The binder covers a surface of a CheY-like chemotaxis protein from Deinococcus where a strand lies beside a helix, with methionine and aromatic side chains at the centre and polar ones around the rim. All structures and outcomes here are computed, and none has been tested by experiment.

The target sequence is MRNLIIDDNLADQYLLREAAETLGVPVALTFAMDGDHGFAILDHLLARCPHELPQLILLDLHLPGLSGLEVLERLKSHECLAMIPVVMLTTSSLIEDARVAYRRRANAFMTKHPNFEVFRQQFQTMISFWHDAAPPPTPGR

The starting design, a 66-residue minibinder, is MKEVPVFYPDPGVDEDGEPRKISLEEAKRVTRELIREDPNLEPRLKVEVDEDENVYLILRLVRIER

Here is the predicted structure of the unmutated complex.
Amino acid sequence: MRNLIIDDNLADQYLLREAAETLGVPVALTFAMDGDHGFAILDHLLARCPHELPQLILLDLHLPGLSGLEVLERLKSHECLAMIPVVMLTTSSLIEDARVAYRRRANAFMTKHPNFEVFRQQFQTMISFWHDAAPPPTPGR
Amino acid sequence: MKEVPVFYPDPGVDEDGEPRKISLEEAKRVTRELIREDPNLEPRLKVEVDEDENVYLILRLVRIER
Repeated sequence: MRNLIIDDNLADQYLLREAAETLGVPVALTFAMDGDHGFAILDHLLARCPHELPQLILLDLHLPGLSGLEVLERLKSHECLAMIPVVMLTTSSLIEDARVAYRRRANAFMTKHPNFEVFRQQFQTMISFWHDAAPPPTPGR
Repeated sequence: MKEVPVFYPDPGVDEDGEPRKISLEEAKRVTRELIREDPNLEPRLKVEVDEDENVYLILRLVRIER
């Protein structure tokens, strides 16, 4: 399962790699440091390798440059990317942040837990749900 | 675009008026079944952690109008 992670926090990227190593299914992680980097990756894949588009996007609410909500809105407004599920992964536990994200068609909202074992379970639960419940359409032709 | 929430389980609530928690396996099953019947439904998932550090889910399905 291919995942794009848009998160500038290198410690979070390390923890997500560790969590992915413990999954019972193949998981590929691609990291982007900000929204522009994420869109550069997605635009390249759309043009050259659409079958390699991510099946899930994990998006930090707080990013340098474009905010997480601005990135989310652009993803969901994009004719070719809107079908990719977007999970907001962030340190924010504010209910208003979650409400705004859902109004902009975020598919899930997950507050990063400071305990790694709990964080690993959160990530595994999220990946397992999207892997089995609503697999994305095969991208590209 | 207009979203209409569809709660699962059926809009029943727990003793505090909150949507009921579901297991991962039930969330998968319900989402698959309901989307098969209505492909305009999209899942909205919240991953919660209780005070005993157990991970649980709150699932909402919303209908996207076009």

Below, residues numbered up to 66 are the binder's, and higher numbers are the target's. The binder's third strand pairs with the target backbone at N107 and F109, its first helix lies over F129, and its fourth strand reaches V118, Q121 and T125. Each variant is compared with the parent sequence, the best design so far.

The first variant changes R to P at position 44 in the third strand. The arginine rests against target Y102 and N107 and hydrogen-bonds to the A106 backbone, close to the like charge of R105. Computed binding goes down, and the mutation is dropped. No reliable pose emerges, but proline lacks an amide hydrogen and may distort the pairing strand.

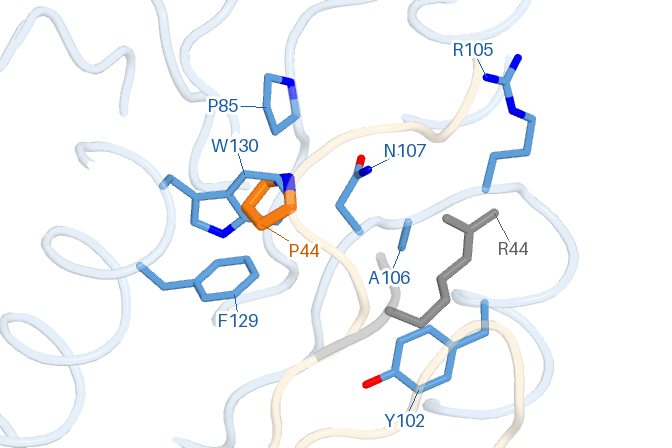
R to P at position 44, overlaid on the parent's pose near target Y102, R105 and N107, with the old side chain gray, the new one orange and target residues blue. Only one of the repeated predictions is pictured each time, with dashes for its possible hydrogen bonds; the description keeps to bonds found in a majority of the models.

Two mutations in the same strand follow: K to N at position 46, which grazes target Y102 and F109, and V to I at position 49, which contacts H113, V118 and Q122. Predicted binding is essentially unchanged, so the parent sequence stays. N46 hydrogen-bonds to Y102 and I49 keeps the valine's partners, while binder L45 loses its backbone bond to F109. These effects may cancel.

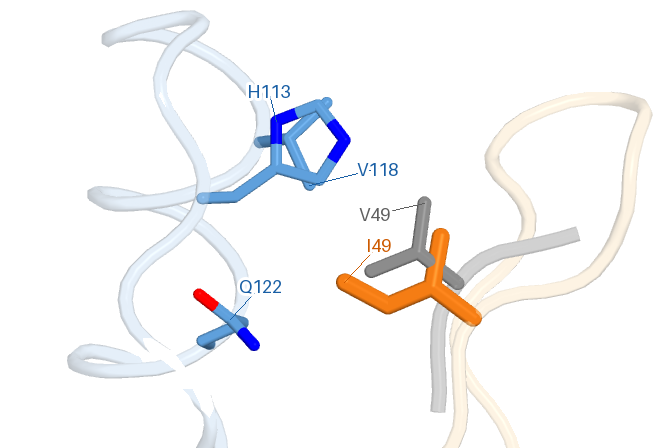
V to I at position 49, beside target H113, V118 and Q122.

In the first helix, R to K at position 32 replaces an arginine that hydrogen-bonds to the backbone of target D132. The mutation is predicted to strengthen binding and is carried forward. Lysine keeps the bond and also touches A133, suggesting that its smaller charged group fits this rim more easily.

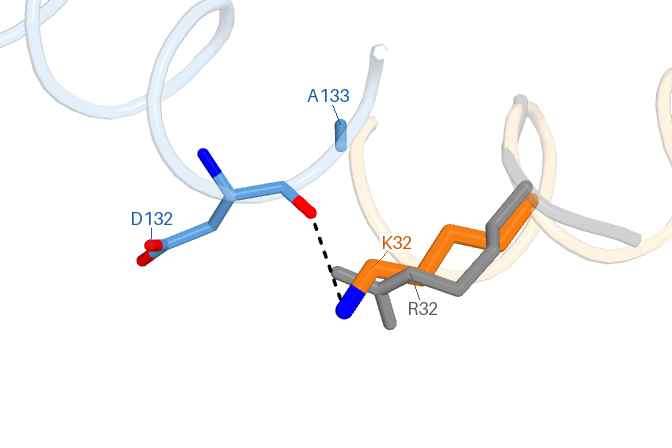
R to K at position 32, with target D132 and A133.

Another variant pairs E to P at position 3, a loop site that brushes target Y102 and R105, with K to L at position 46, lightly touching Y102 and F109. It comes out behind in the prediction and is set aside. P3 has no stable partner and L46 leans on Y102, but binder K28 loses A133 and V55 loses T125. Neither mutation can be blamed alone.

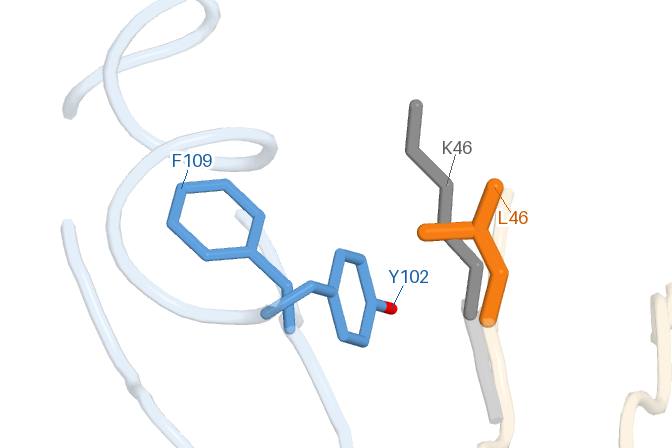
K to L at position 46, near target Y102 and F109.

Four mutations then arrive together: E to Q at position 42, L to F at position 45, V to T at position 55 and I to L at position 64. E42 forms a salt bridge with target R105, which I64 skims. L45 bonds to the target backbone and sits against F129, and V55 meets Q121, Q122 and T125. The predicted loss is large, and the variant is discarded. It has no dependable pose, though crowding by phenylalanine and removal of the salt bridge are plausible causes.

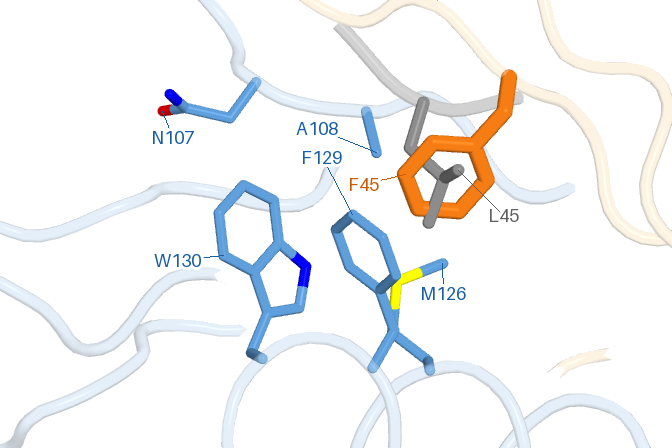
L to F at position 45, among target A108, M126, F129 and W130.

K to R at position 2, in a loop, and P to H at position 9, in the first strand, alter residues with no lasting target contact. Computed binding goes up, and both join the parent sequence. R2 only grazes target Q124, and H9 stays off the interface. Elsewhere V4 gains T125, L45 gains A108 and K28 bonds to the S128 backbone, while some contacts lapse, including that of K32 with A133. The benefit may come from a subtle reseating of the binder.

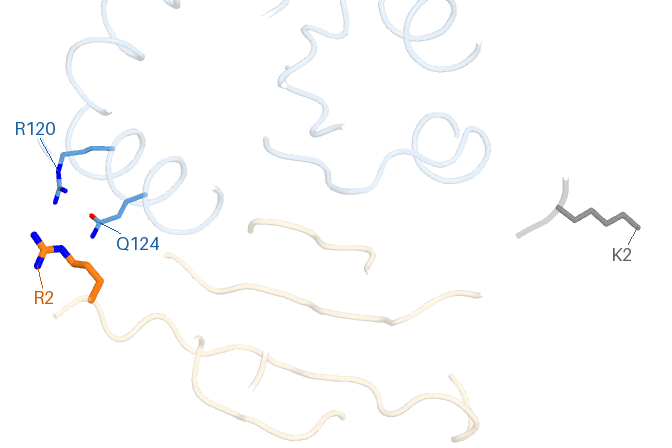
K to R at position 2, with the old binder overlaid on the new pose near target R120 and Q124.

The next variant combines R to E at position 2, P to S at position 43, L to Y at position 45 and V to N at position 55. R2 lies near target Q124, P43 against F129 and W130, L45 against A108 and F129, and V55 against Q121 and Q122. The set is predicted to weaken binding greatly and is rejected. The pose is uncertain, but polar groups at 43 and 45, one of them bulky, probably suit the target's hydrophobic centre poorly.

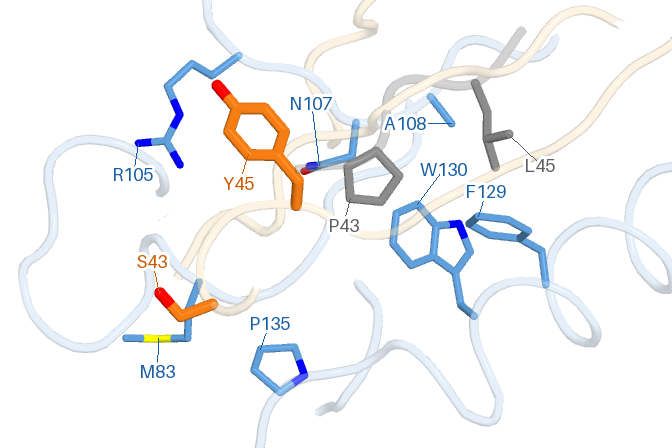
L to Y at position 45 and P to S at position 43, overlaid on the parent's pose near target A108, F129 and W130.

E to P at position 3 and K to L at position 46 return, now with L to A at position 34 and E to G at position 53. E3 and the helical L34 have no steady partners, K46 skims target Y102 and F109, and E53, in the fourth strand, contacts H113 and V118. This variant comes out ahead in the prediction and becomes the parent sequence. L46 settles on F109, G53 just reaches V118 and Q121, and L45 and L57 both gain M126. Since the two returning mutations lost earlier, G53 or A34 may make the difference, although the parent has also changed in between.

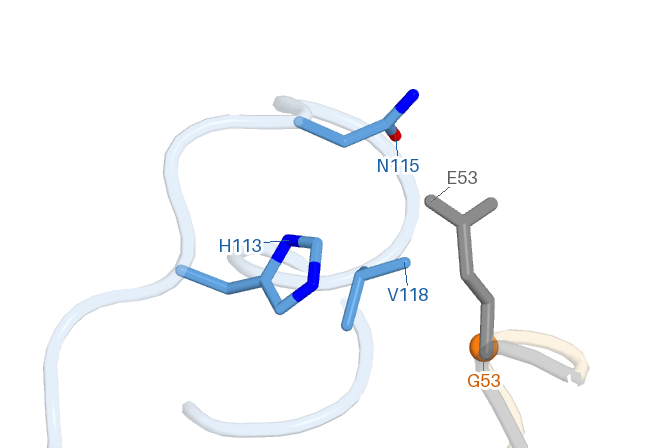
E to G at position 53, near target H113, N115 and V118.

A further variant makes R to V at position 2, K to M at position 28, R to I at position 44 and L to V at position 57. R2 grazes target Q121, K28 hydrogen-bonds to S128 and forms a salt bridge with D132, R44 lies on Y102, and L57 covers T125 and M126. Computed binding falls sharply, and none is kept. M28 stays in contact but has no polar bonds, I44 still meets Y102, and V2 and V57 lack stable partners. Losing the lysine's charge and the leucine's reach probably both contribute.

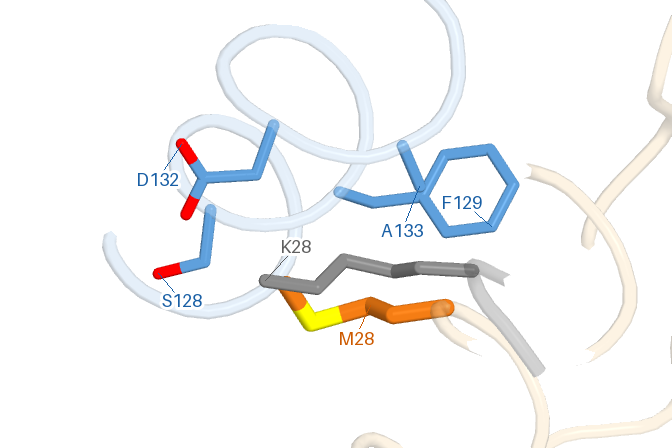
K to M at position 28, with target S128, F129, D132 and A133.

L to K at position 59 replaces a fourth-strand leucine resting on target F129. A large predicted loss follows, so leucine stays. The lysine finds no steady partner, and L45 loses both A108 and its backbone bond to F109. A charge beside the aromatic ring seems to remove nonpolar cover and unsettle the strand pairing too.

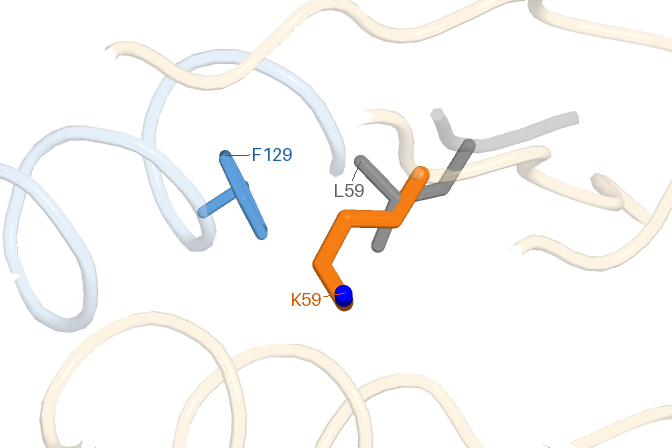
L to K at position 59, beside target F129.

V to S at position 13, in a loop, and I to E at position 58, in the fourth strand, change residues that do not steadily touch the target. The prediction is about level, and the parent sequence is retained. Neither new side chain engages the target, which may explain why polarity is tolerated here.

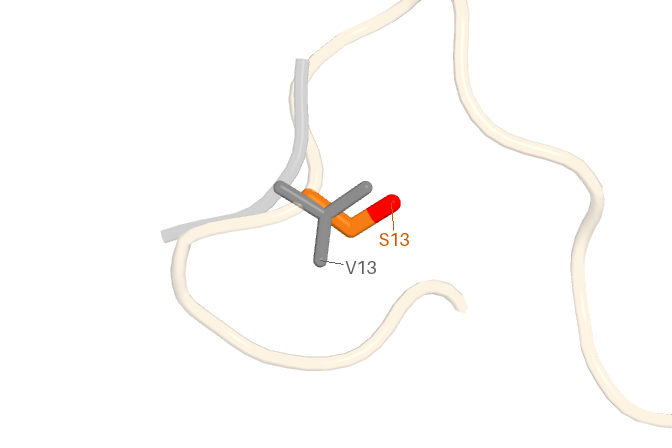
V to S at position 13, with no target residue close enough to draw.

In the binder's C-terminal loop, I to G at position 64 removes a side chain lying against target R105. This is predicted to weaken binding and is not adopted. Glycine scarcely reaches R105, so the isoleucine's nonpolar contact, or its stiffer backbone, appears useful.

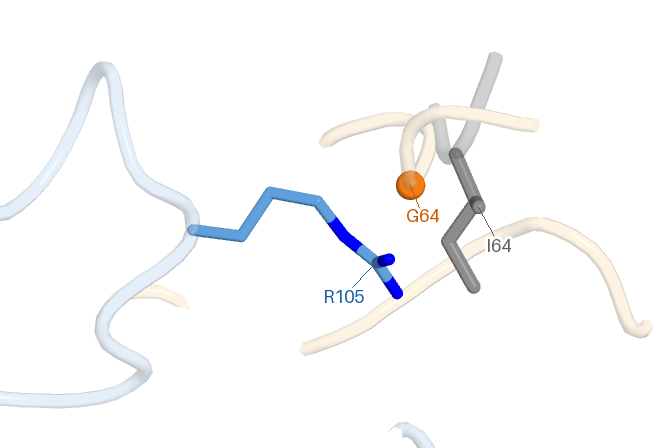
I to G at position 64, near target R105.

I to M at position 64 exchanges the same neighbour of R105 for a longer, unbranched side chain. Computed binding goes down, and isoleucine remains. Methionine still contacts R105, but L57 loses M126. Together with the glycine result, this suggests that branched shape or rigidity matters beyond contact alone.

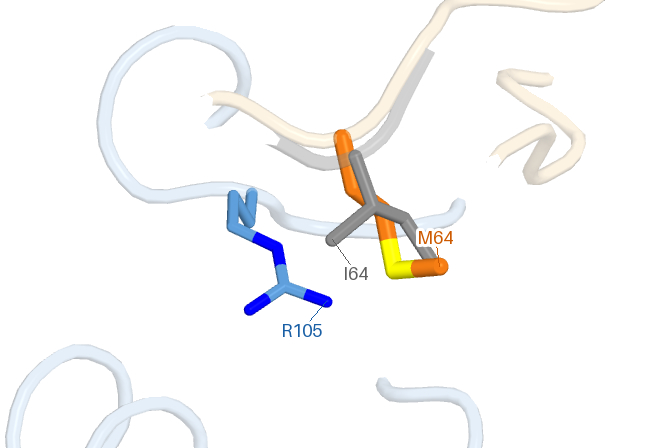
I to M at position 64, near target R105.

A to K at position 27 comes with L to I at position 45. The helical A27 only brushes target F129, whereas L45 nestles among A108, M126, F129 and W130. The variant comes out far behind in the prediction and is dropped. K27 still brushes F129, I45 loses A108, and both I45 and V47 lose their backbone bonds to F109. Branching next to the backbone may disturb strand pairing, though the added charge could share the blame.

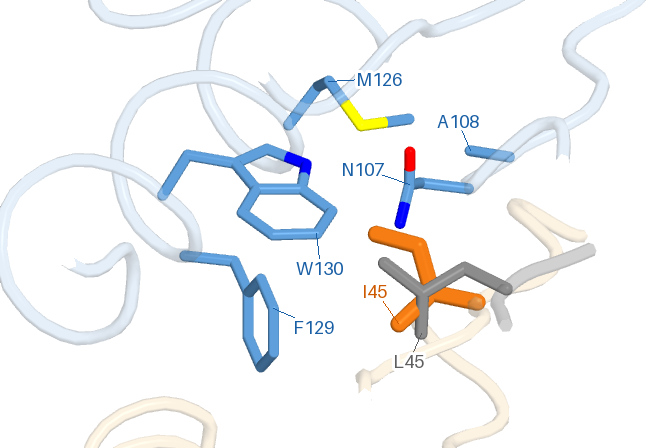
L to I at position 45, among target A108, M126, F129 and W130.

Three reversions, R to K at position 2, P to E at position 3 and A to L at position 34, accompany G to D at position 53. Of the old residues, only R2 and G53 reach the target, faintly, around Q121 and V118. The result is a predicted loss, and the parent sequence stands. D53 contacts V118, while K32 loses its bond to D132, P43 its bond to N107 and L45 its contact with M126. The effect appears indirect and cannot be assigned to one mutation.

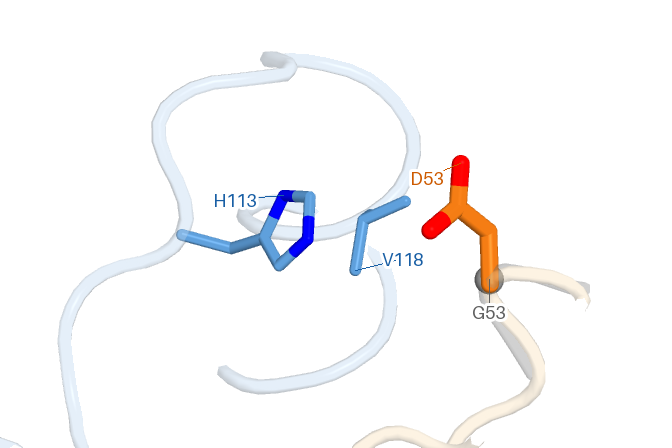
G to D at position 53, near target H113 and V118.

P to Y at position 3 replaces a loop proline with no stable target contact. Computed binding drops steeply, and proline is kept. Tyrosine reaches target R103, but V4 leaves T125, and K28 and K32 lose their bonds to the target backbone. The new contact, or the loss of proline's rigidity, may shift the loop and the binder's seating.

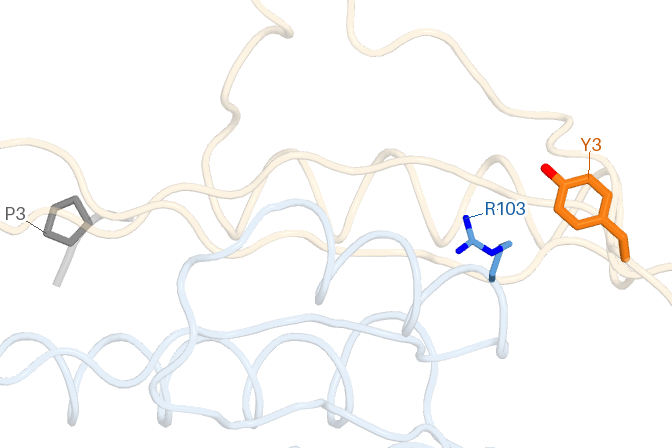
P to Y at position 3, with the old binder overlaid on the new pose near target R103.

The best design overall is the eighth variant, which carries R2, P3, H9, K32, A34, L46 and G53. Its interface is confidently modelled, and its predicted binding is far stronger than that of the starting design.

Its sequence is MRPVPVFYHDPGVDEDGEPRKISLEEAKRVTKEAIREDPNLEPRLLVEVDEDGNVYLILRLVRIER

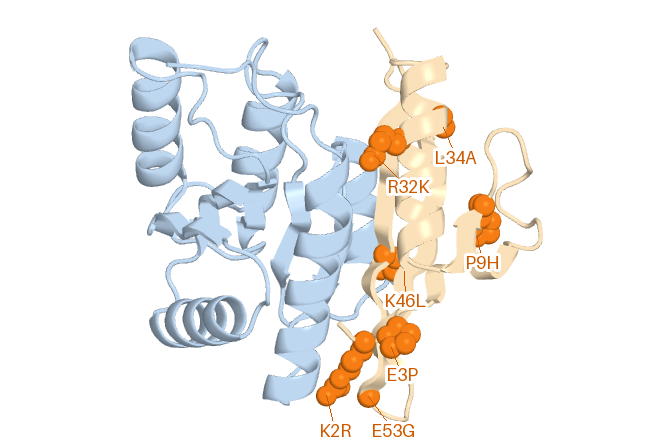
The whole final complex, with the target pale blue, the binder pale orange and side chains that differ from the start as orange spheres.

Against this target, the predictions favor a binder strand that pairs with N107 and F109 and presents moderately sized nonpolar side chains: P43 and L45 toward F129 and W130, L46 toward F109, V47 toward M110 and M126, and V49 toward V118. Around it they favor leucines at 57 and 59 over M126 and F129, lysines at 28 and 32 facing S128 and D132, and glutamate at 42 and isoleucine at 64 beside R105. Proline at 44, lysine at 59, tyrosine at 3, and glycine or methionine at 64 are each disfavored alone. Replacing L45, removing the charge at 28 and shortening L57 also look best avoided, although that evidence comes only from combined mutations.